# Minibinder mutations against a hydrolase

Target hydrolase: MDYFMIEENAVNRLVKEWNTYGQIVVAYDFDNTVYDYHKEGHDYSEVIELIHELDEAGAYLMVYTARPNTELYKVRNYLKENMIPFDSINKMPDFLPFTENKKLYYNILLDDRAGLESAVNILRKVLTKI

Starting binder: MSEKEKFKAFLRDYLKDPEKKHSFRKALKNPKMREQYLLFALRGAGVSEDYAKELEQDLLEVAEE

Modelled complex:
Amino acid sequence: MDYFMIEENAVNRLVKEWNTYGQIVVAYDFDNTVYDYHKEGHDYSEVIELIHELDEAGAYLMVYTARPNTELYKVRNYLKENMIPFDSINKMPDFLPFTENKKLYYNILLDDRAGLESAVNILRKVLTKI
Amino acid sequence: MSEKEKFKAFLRDYLKDPEKKHSFRKALKNPKMREQYLLFALRGAGVSEDYAKELEQDLLEVAEE
């Protein structure tokens, strides 16, 4: 099995990056990750609890949303009203080199379209080892 | 303006944004992230990295203002 297809290798790499640099960048989506976009009554508490644990452990939390810039104030207000931690919205950490590239840097992504269960499992294991 | 005054002025301006202040204070709990933010602040203030050891305490003090 390829190296990057093995969960333990993903966990160990994130732990190494966190220990080497002092934190990792965890990107998380807004809609259908922490916010019930379609009003279907889905439970997001497991992801939100993990986000709180990551914040307390010192991870950089980047909200990474496809919402247009004109709606980001709604995203910001919702996160603040519901006490969901974040460090930036659609912006990389200021201490990283500036880039004009459209793809933002992150170490791992929490997104309902990106294997959310796998990322949650990986991050939970990372938190036991930092 | 002295190098210390330039450094503190940059930091105070940067930390006017509450979201940047939250991120900064969180990062300062880790010594390696303190170093990253110290270097960032020195660059932002136009102060030589040679001042890093001298200005680390000032970084911590401004963060708590």
């Amino acid at each position: 099995m390829d190296y990057f297809m093995i969960e333990e290798n993903a966990v160990n790499r994130l732990v190494k990056e966190w220990n080497t640099y002092g934190q990792i960048v965890v990107a998380y989506d807004f809609d259908n990750t922490v916010y019930d976009y379609h009003k279907e009554g889905h439970d997001y508490s497991e992801v939100i609890e993990l986000i709180h644990e990551l914040d307390e452990a010192g991870a950089y939390l980047m909200v990474y949303t496809a919402r247009p810039n004109t709606e980001l104030y709604k995203v910001r207000n919702y996160l603040k009203e519901n006490m969901i931690p974040f460090d930036s919205i659609n912006k990389m950490p200021d201490f990283l080199p500036f880039t004009e590239n459209k793809k933002l840097y992150y170490n791992i992504l929490l997104d309902d379209r990106a294997g959310l269960e796998s990322a949650v499992n990986i991050l939970r294991k990372v938190l036991t080892k930092i | 303006m002295s190098e210390k005054e330039k450094f503190k002025a940059f930091l105070r301006d940067y930390l006017k944004d509450p979201e940047k202040k939250h991120s900064f204070r969180k990062a300062l709990k880790n010594p390696k992230m303190r170093e990253q933010y110290l270097l960032f602040a020195l660059r932002g203030a136009g102060v030589s990295e040679d001042y890093a050891k001298e200005l680390e305490q000032d970084l911590l003090e401004v963060a708590e203002e």

All structures and outcomes were computed predictions, and nothing was measured in the lab.

1. Binder Gln36 to Arg gave higher predicted affinity than the starting design. In helix 3, glutamine had only grazed target Tyr21 and Phe95. The longer arginine hydrogen-bonded to the Tyr21 backbone and lay against Phe95, so its reach probably helped. This mutant became the baseline, the best design so far and the parent of subsequent mutants.

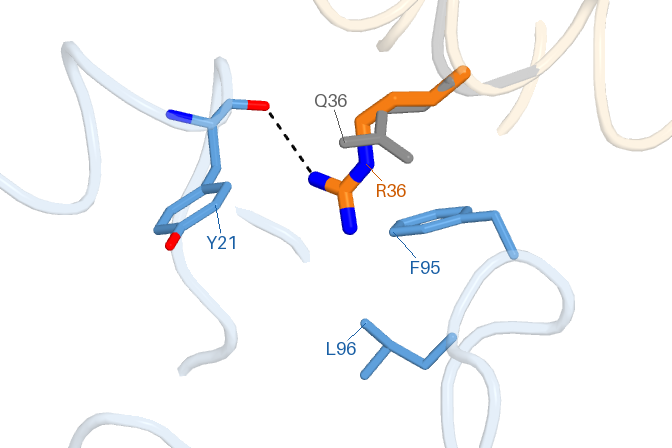
Gln36 to Arg, with the old side chain in gray, the new one in orange and target Tyr21, Phe95 and Leu96 in blue. Throughout, dashed lines are the polar contacts of just the one model drawn; the description keeps to bonds found in a majority of the models.

2. Binder Glu49 to Asp left predicted affinity about the same. Neither acidic side chain made lasting contact with the target from this helix 4 position, and the mutation was not kept.

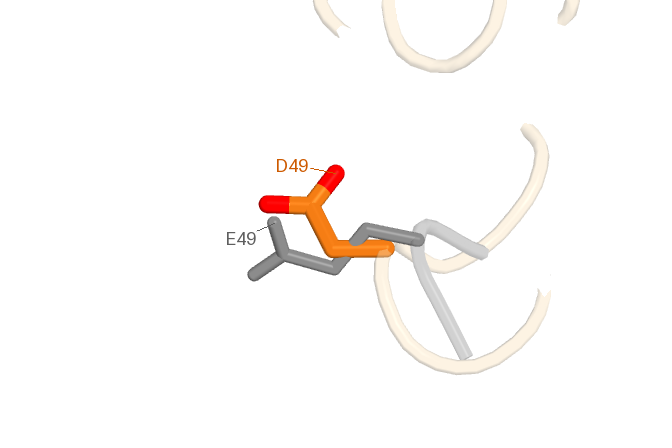
Glu49 to Asp, with no target residue close enough to draw.

3. Binder Ser23 to Thr made little difference to predicted affinity. In helix 2, threonine preserved serine's hydrogen bond and packing with target Asp87 and also touched target Tyr60. Losses elsewhere may have offset that gain: binder Glu19 stopped packing against target Arg76, and binder His22 lost its hydrogen bond to target Asp55. Serine stayed.

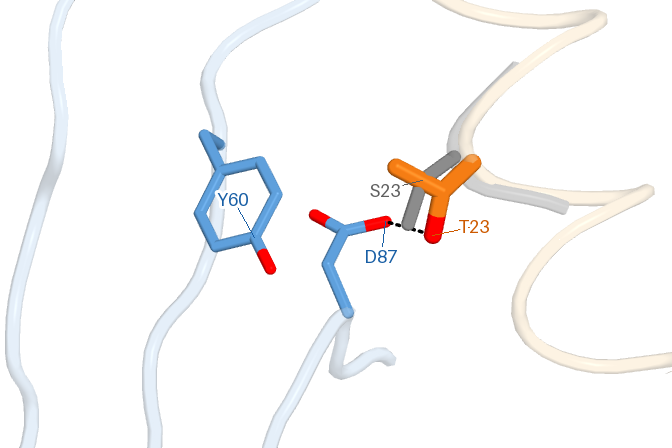
Ser23 to Thr beside target Tyr60 and Asp87.

4. With binder Leu28 to Val, predicted affinity was essentially unchanged. This helix 2 position had no stable target contact with either residue. Binder Lys32 lost its hydrogen bond to the target Asn19 backbone at no evident cost. The baseline stood.

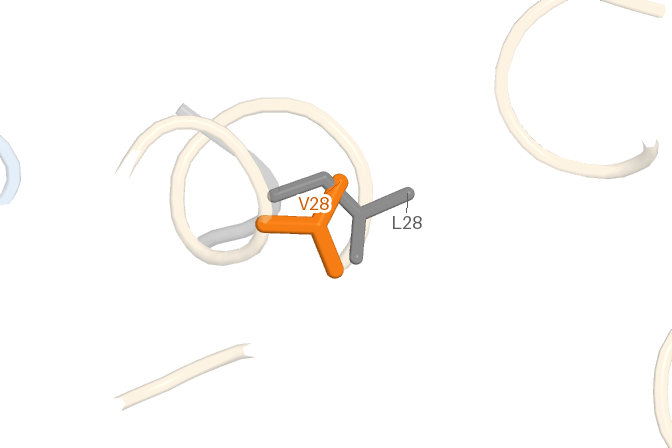
Leu28 to Val, with no target residue near enough to show.

5. Binder Lys26 to Arg lowered predicted affinity. From helix 2, lysine had formed salt bridges with target Asp55 and Asp87, hydrogen-bonded to the Ala59 backbone and rested against Asp55 and Gly58. Arginine kept those polar links and added one to the Asp55 backbone, but the packing disappeared, as did binder His22's bond to Asp55. Its broader tip may have fitted less well despite the same charge, and lysine was retained.

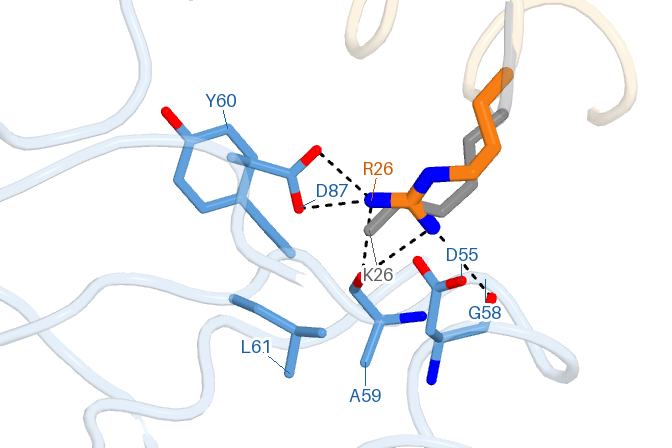
Lys26 to Arg among target Asp55, Gly58, Ala59 and Asp87.

6. Binder Lys32 to Gln and Tyr37 to Val, both in helix 3, together gave lower predicted affinity. Position 32 still bonded to the target Asn19 backbone, and position 37 still touched target Phe95. Although new packing appeared elsewhere, binder Lys20 lost its salt bridge to target Asp94, and binder Arg36 its bond to the target Tyr21 backbone. Neither mutation could be blamed alone, and both were dropped.

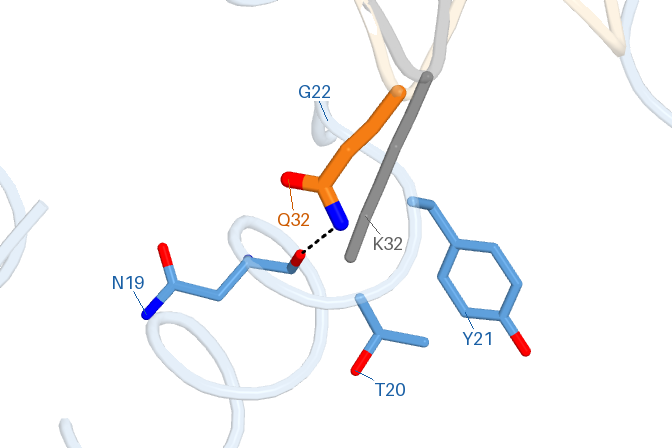
Lys32 to Gln near target Asn19, Thr20, Tyr21 and Gly22.

7. Binder Arg36 to Pro left predicted affinity level with the baseline. Proline gave up the hydrogen bond to the target Tyr21 backbone but still leaned on target Phe95, suggesting that this packing mattered more than the bond. Arginine remained.

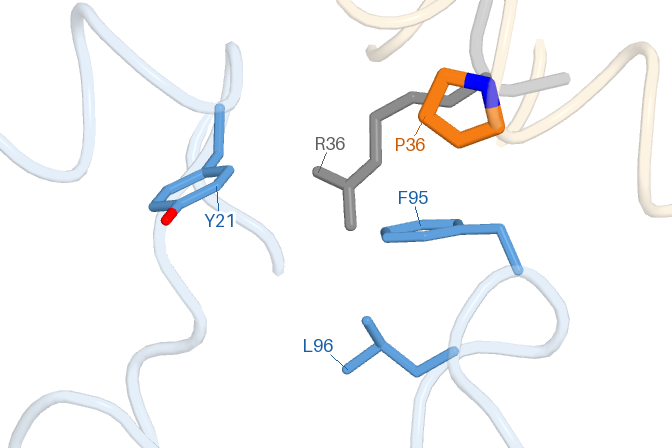
Arg36 to Pro beside target Tyr21, Phe95 and Leu96.

8. Predicted affinity was lower for binder Asn30 to Leu. In the loop between helices 2 and 3, asparagine had sat against target Gly22, whereas leucine met target Gly58 instead. The polar side chain probably suited the backbone around Gly22 better, and it was kept.

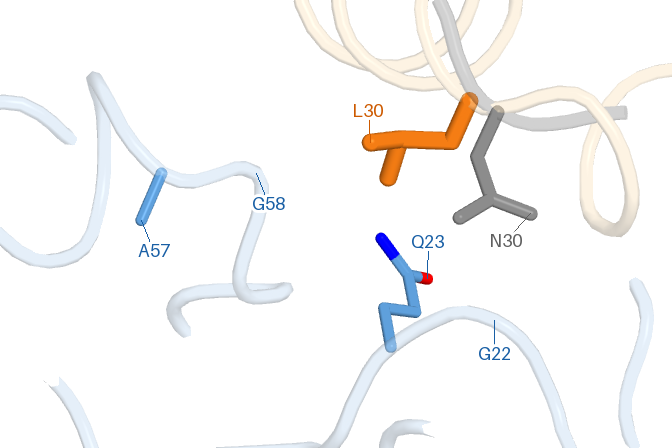
Asn30 to Leu near target Gly22, Gln23, Ala57 and Gly58.

9. Binder Lys32 to Val had no clear effect on predicted affinity. A hydrogen bond to the target Asn19 backbone gave way to packing against target Tyr21 and Gly22, apparently an even exchange. The baseline did not change.

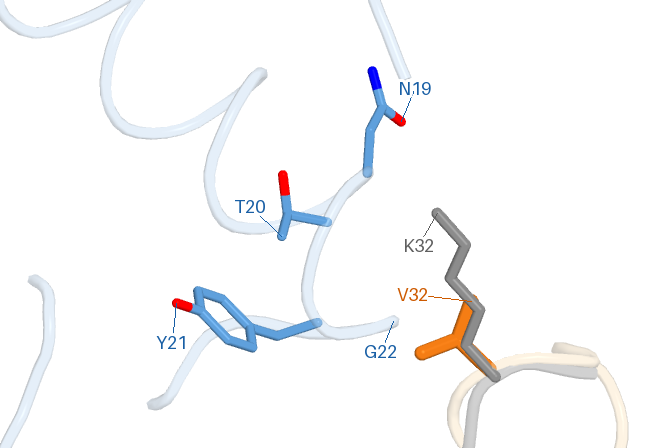
Lys32 to Val near target Asn19, Thr20, Tyr21 and Gly22.

10. Binder Lys26 to Val made predicted affinity far lower and was discarded. The complex could not be modelled reliably, so the new contacts were unknown. A short, uncharged side chain could not have replaced lysine's salt bridges to target Asp55 and Asp87 or its bond to the Ala59 backbone, a likely reason for the drop.

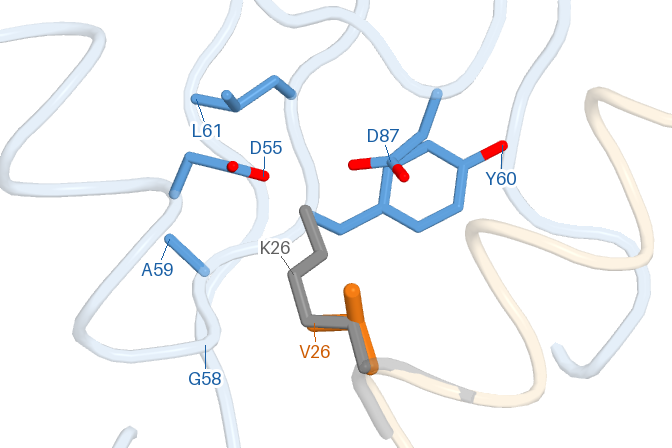
Lys26 to Val with target Asp55, Gly58, Ala59 and Asp87.

11. Pairing binder Lys32 to Asn with Tyr37 to Trp lowered predicted affinity. The new residues held on to the target Asn19 backbone and Phe95, respectively. As in mutant 6, the polar links from binder Lys20 to target Asp94 and binder Arg36 to target Tyr21 were lost, and binder Glu19 also stopped packing against target Arg76. The cost may therefore have been indirect, and neither mutation was kept.

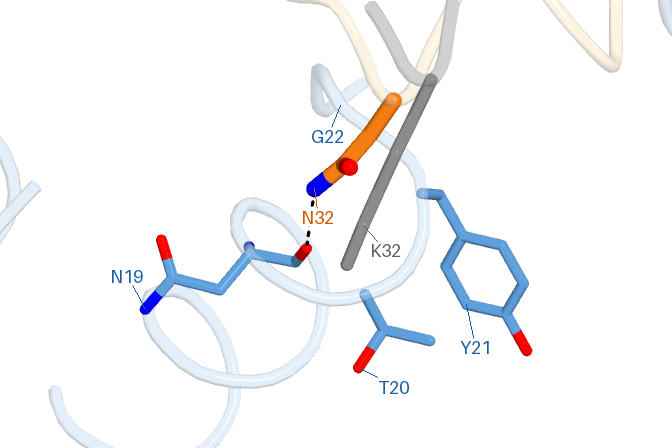
Lys32 to Asn near target Asn19, Thr20, Tyr21 and Gly22.

12. Binder Arg36 to Glu with Phe40 to Leu gave far lower predicted affinity. Glutamate lost arginine's hold on target Tyr21 and Phe95. A turn further along helix 3, phenylalanine had covered target Asp94 and Phe95, but leucine only brushed Asp94. Binder Tyr14's packing and Lys20's salt bridge with that aspartate also vanished. The pair seemed to loosen the grip on this target loop and was dropped.

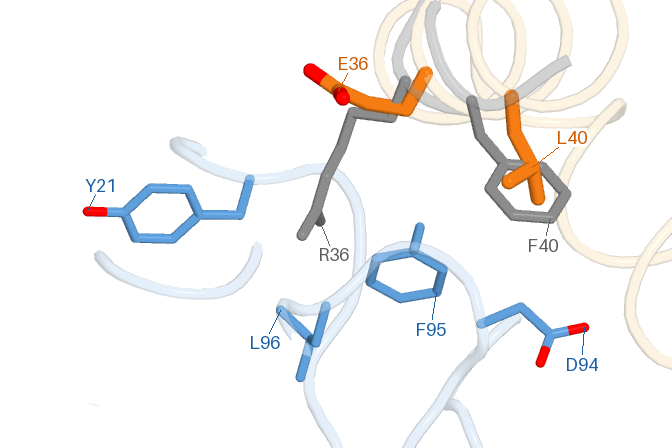
Arg36 to Glu and Phe40 to Leu with target Tyr21, Asp94, Phe95 and Leu96.

13. Binder Arg36 to Tyr resulted in lower predicted affinity, so arginine stayed. Tyrosine lay against target Tyr21 but lost the backbone hydrogen bond and the contact with target Phe95. Since proline had managed without that bond, losing Phe95 was the likelier cause.

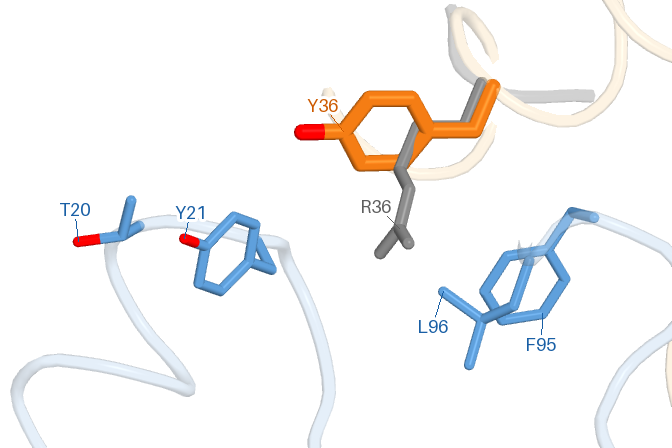
Arg36 to Tyr beside target Thr20, Tyr21, Phe95 and Leu96.

14. Binder Leu38 to Ile with Phe40 to Trp gave higher predicted affinity. Position 38, in helix 3, had no lasting target contact before or after. Tryptophan kept the packing against target Asp94 and Phe95, and its ring NH added a hydrogen bond to the Asp94 backbone. Binder Arg36 also settled against target Tyr21, while binder Glu19 lost its packing with target Arg76 and binder His22 and Lys32 lost their hydrogen bonds. The contacts pointed to Trp40 without isolating it, and both mutations entered the baseline.

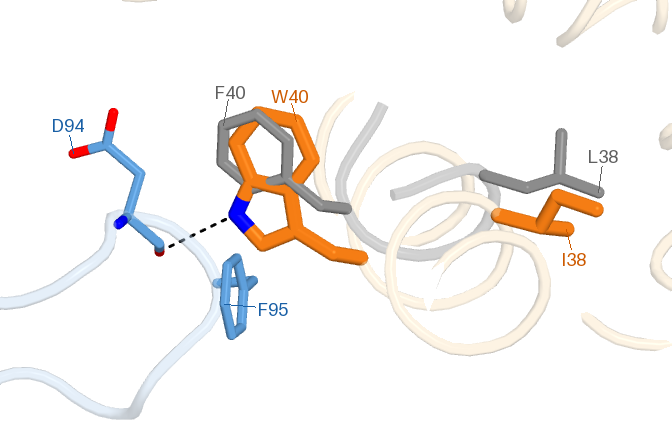
Phe40 to Trp and Leu38 to Ile with target Asp94 and Phe95.

15. Binder Trp40 to Met lowered predicted affinity from this new baseline. Methionine still touched target Asp94 and Phe95 but could not donate the backbone hydrogen bond, and binder Arg36 no longer packed against target Tyr21. This supported a role for tryptophan's ring and NH, and Trp40 was retained.

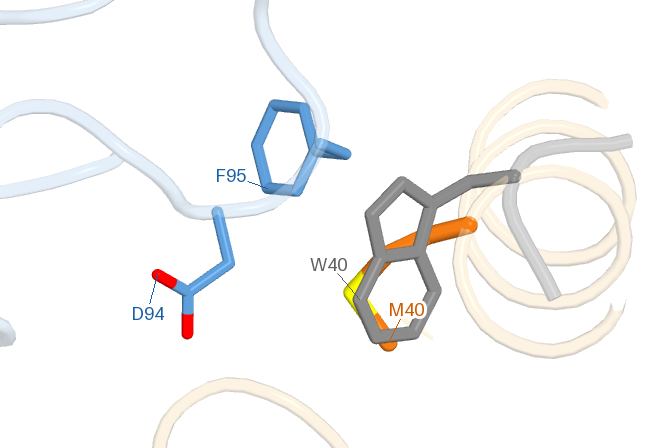
Trp40 to Met beside target Asp94 and Phe95.

16. Predicted affinity was higher with binder His22 to Arg. In the baseline, this helix 2 histidine scarcely reached target Asp55 and Asp87. Arginine formed salt bridges with both, and binder Glu19 regained its packing against target Arg76. A longer, positively charged side chain appeared to suit this acidic patch, and the mutant became the baseline.

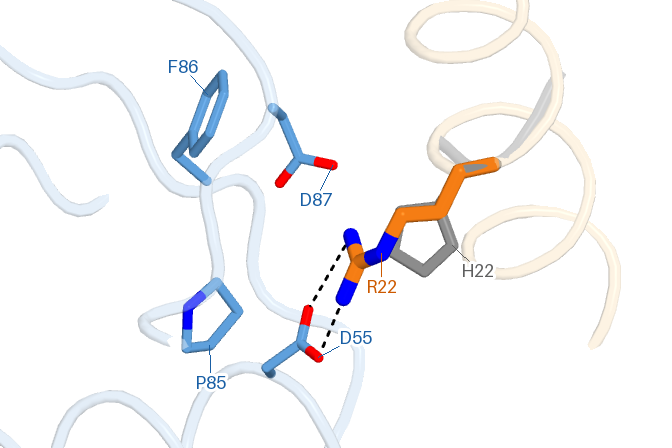
His22 to Arg with target Asp55, Pro85, Phe86 and Asp87.

17. Binder Ser23 to His and Ala27 to Val, both in helix 2, made predicted affinity far lower. Histidine exchanged serine's hydrogen bond to target Asp87 for one to target Gln23 and pressed against target Tyr60, Asp87 and Phe95. Valine, like alanine, only skimmed target Gln23, and also brushed Gly58. Added bulk may have crowded the helix, but the mutations' effects were not separated. Neither was kept.

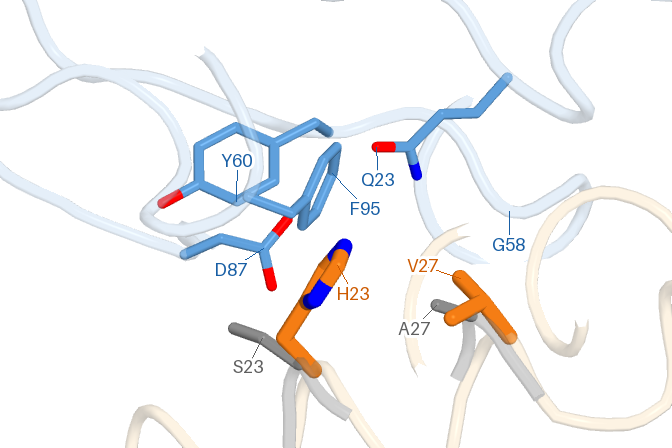
Ser23 to His and Ala27 to Val with target Gln23, Gly58, Tyr60, Asp87 and Phe95.

18. Binder Asn30 to Leu, repeated on the current baseline, again lowered predicted affinity. Here asparagine had both touched target Gly22 and hydrogen-bonded to its backbone. Leucine's side chain could not make that bond and shifted to target Gly58, so losing Gly22 was again a plausible cause. Asparagine stayed.

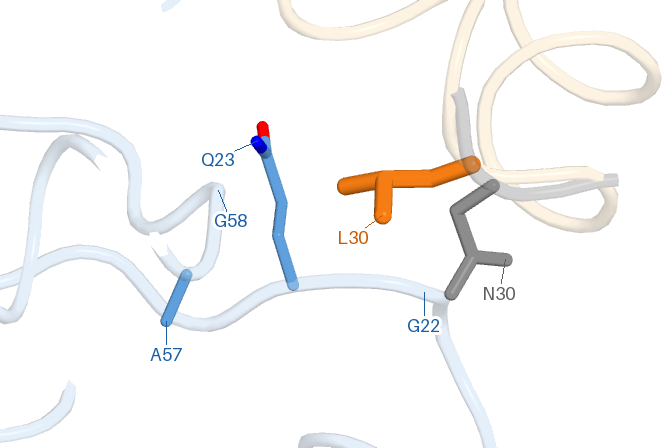
Asn30 to Leu with target Gly22, Gln23, Ala57 and Gly58.

The best design was mutant 16, which carried His22 to Arg, Gln36 to Arg, Leu38 to Ile and Phe40 to Trp. Its interface was modelled with confidence, and its predicted affinity was far higher than the starting binder's.

Final binder: MSEKEKFKAFLRDYLKDPEKKRSFRKALKNPKMRERYILWALRGAGVSEDYAKELEQDLLEVAEE

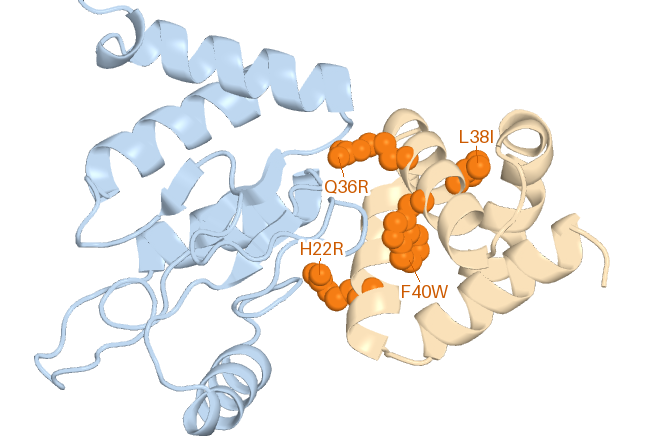
The final complex, with the target in pale blue, the binder in pale orange and side chains that differ from the start as orange spheres.

The predictions favored long, positively charged side chains facing target Asp55 and Asp87: arginine at binder position 22 and specifically lysine at 26, with a small hydroxyl residue at 23. Against target Asp94 and Phe95, they favored tryptophan at binder position 40 and a residue at 36 that packed against Phe95, as arginine and proline did. Binder Asn30 suited the backbone at target Gly22. Binder Tyr14 and Lys20 also held target Asp94, binder Met33 and Tyr37 lay against target Phe95, and binder Glu19 paired with target Arg76 and Lys80, though none of these was mutated alone.

The predictions disfavored valine or arginine at binder position 26, leucine at 30, tyrosine at 36 and methionine at 40. They also went against enlarging 23 and 27 together, combining Glu36 with Leu40, and both paired changes at 32 and 37. The single mutations tried at 28, 32 and 49 made little difference.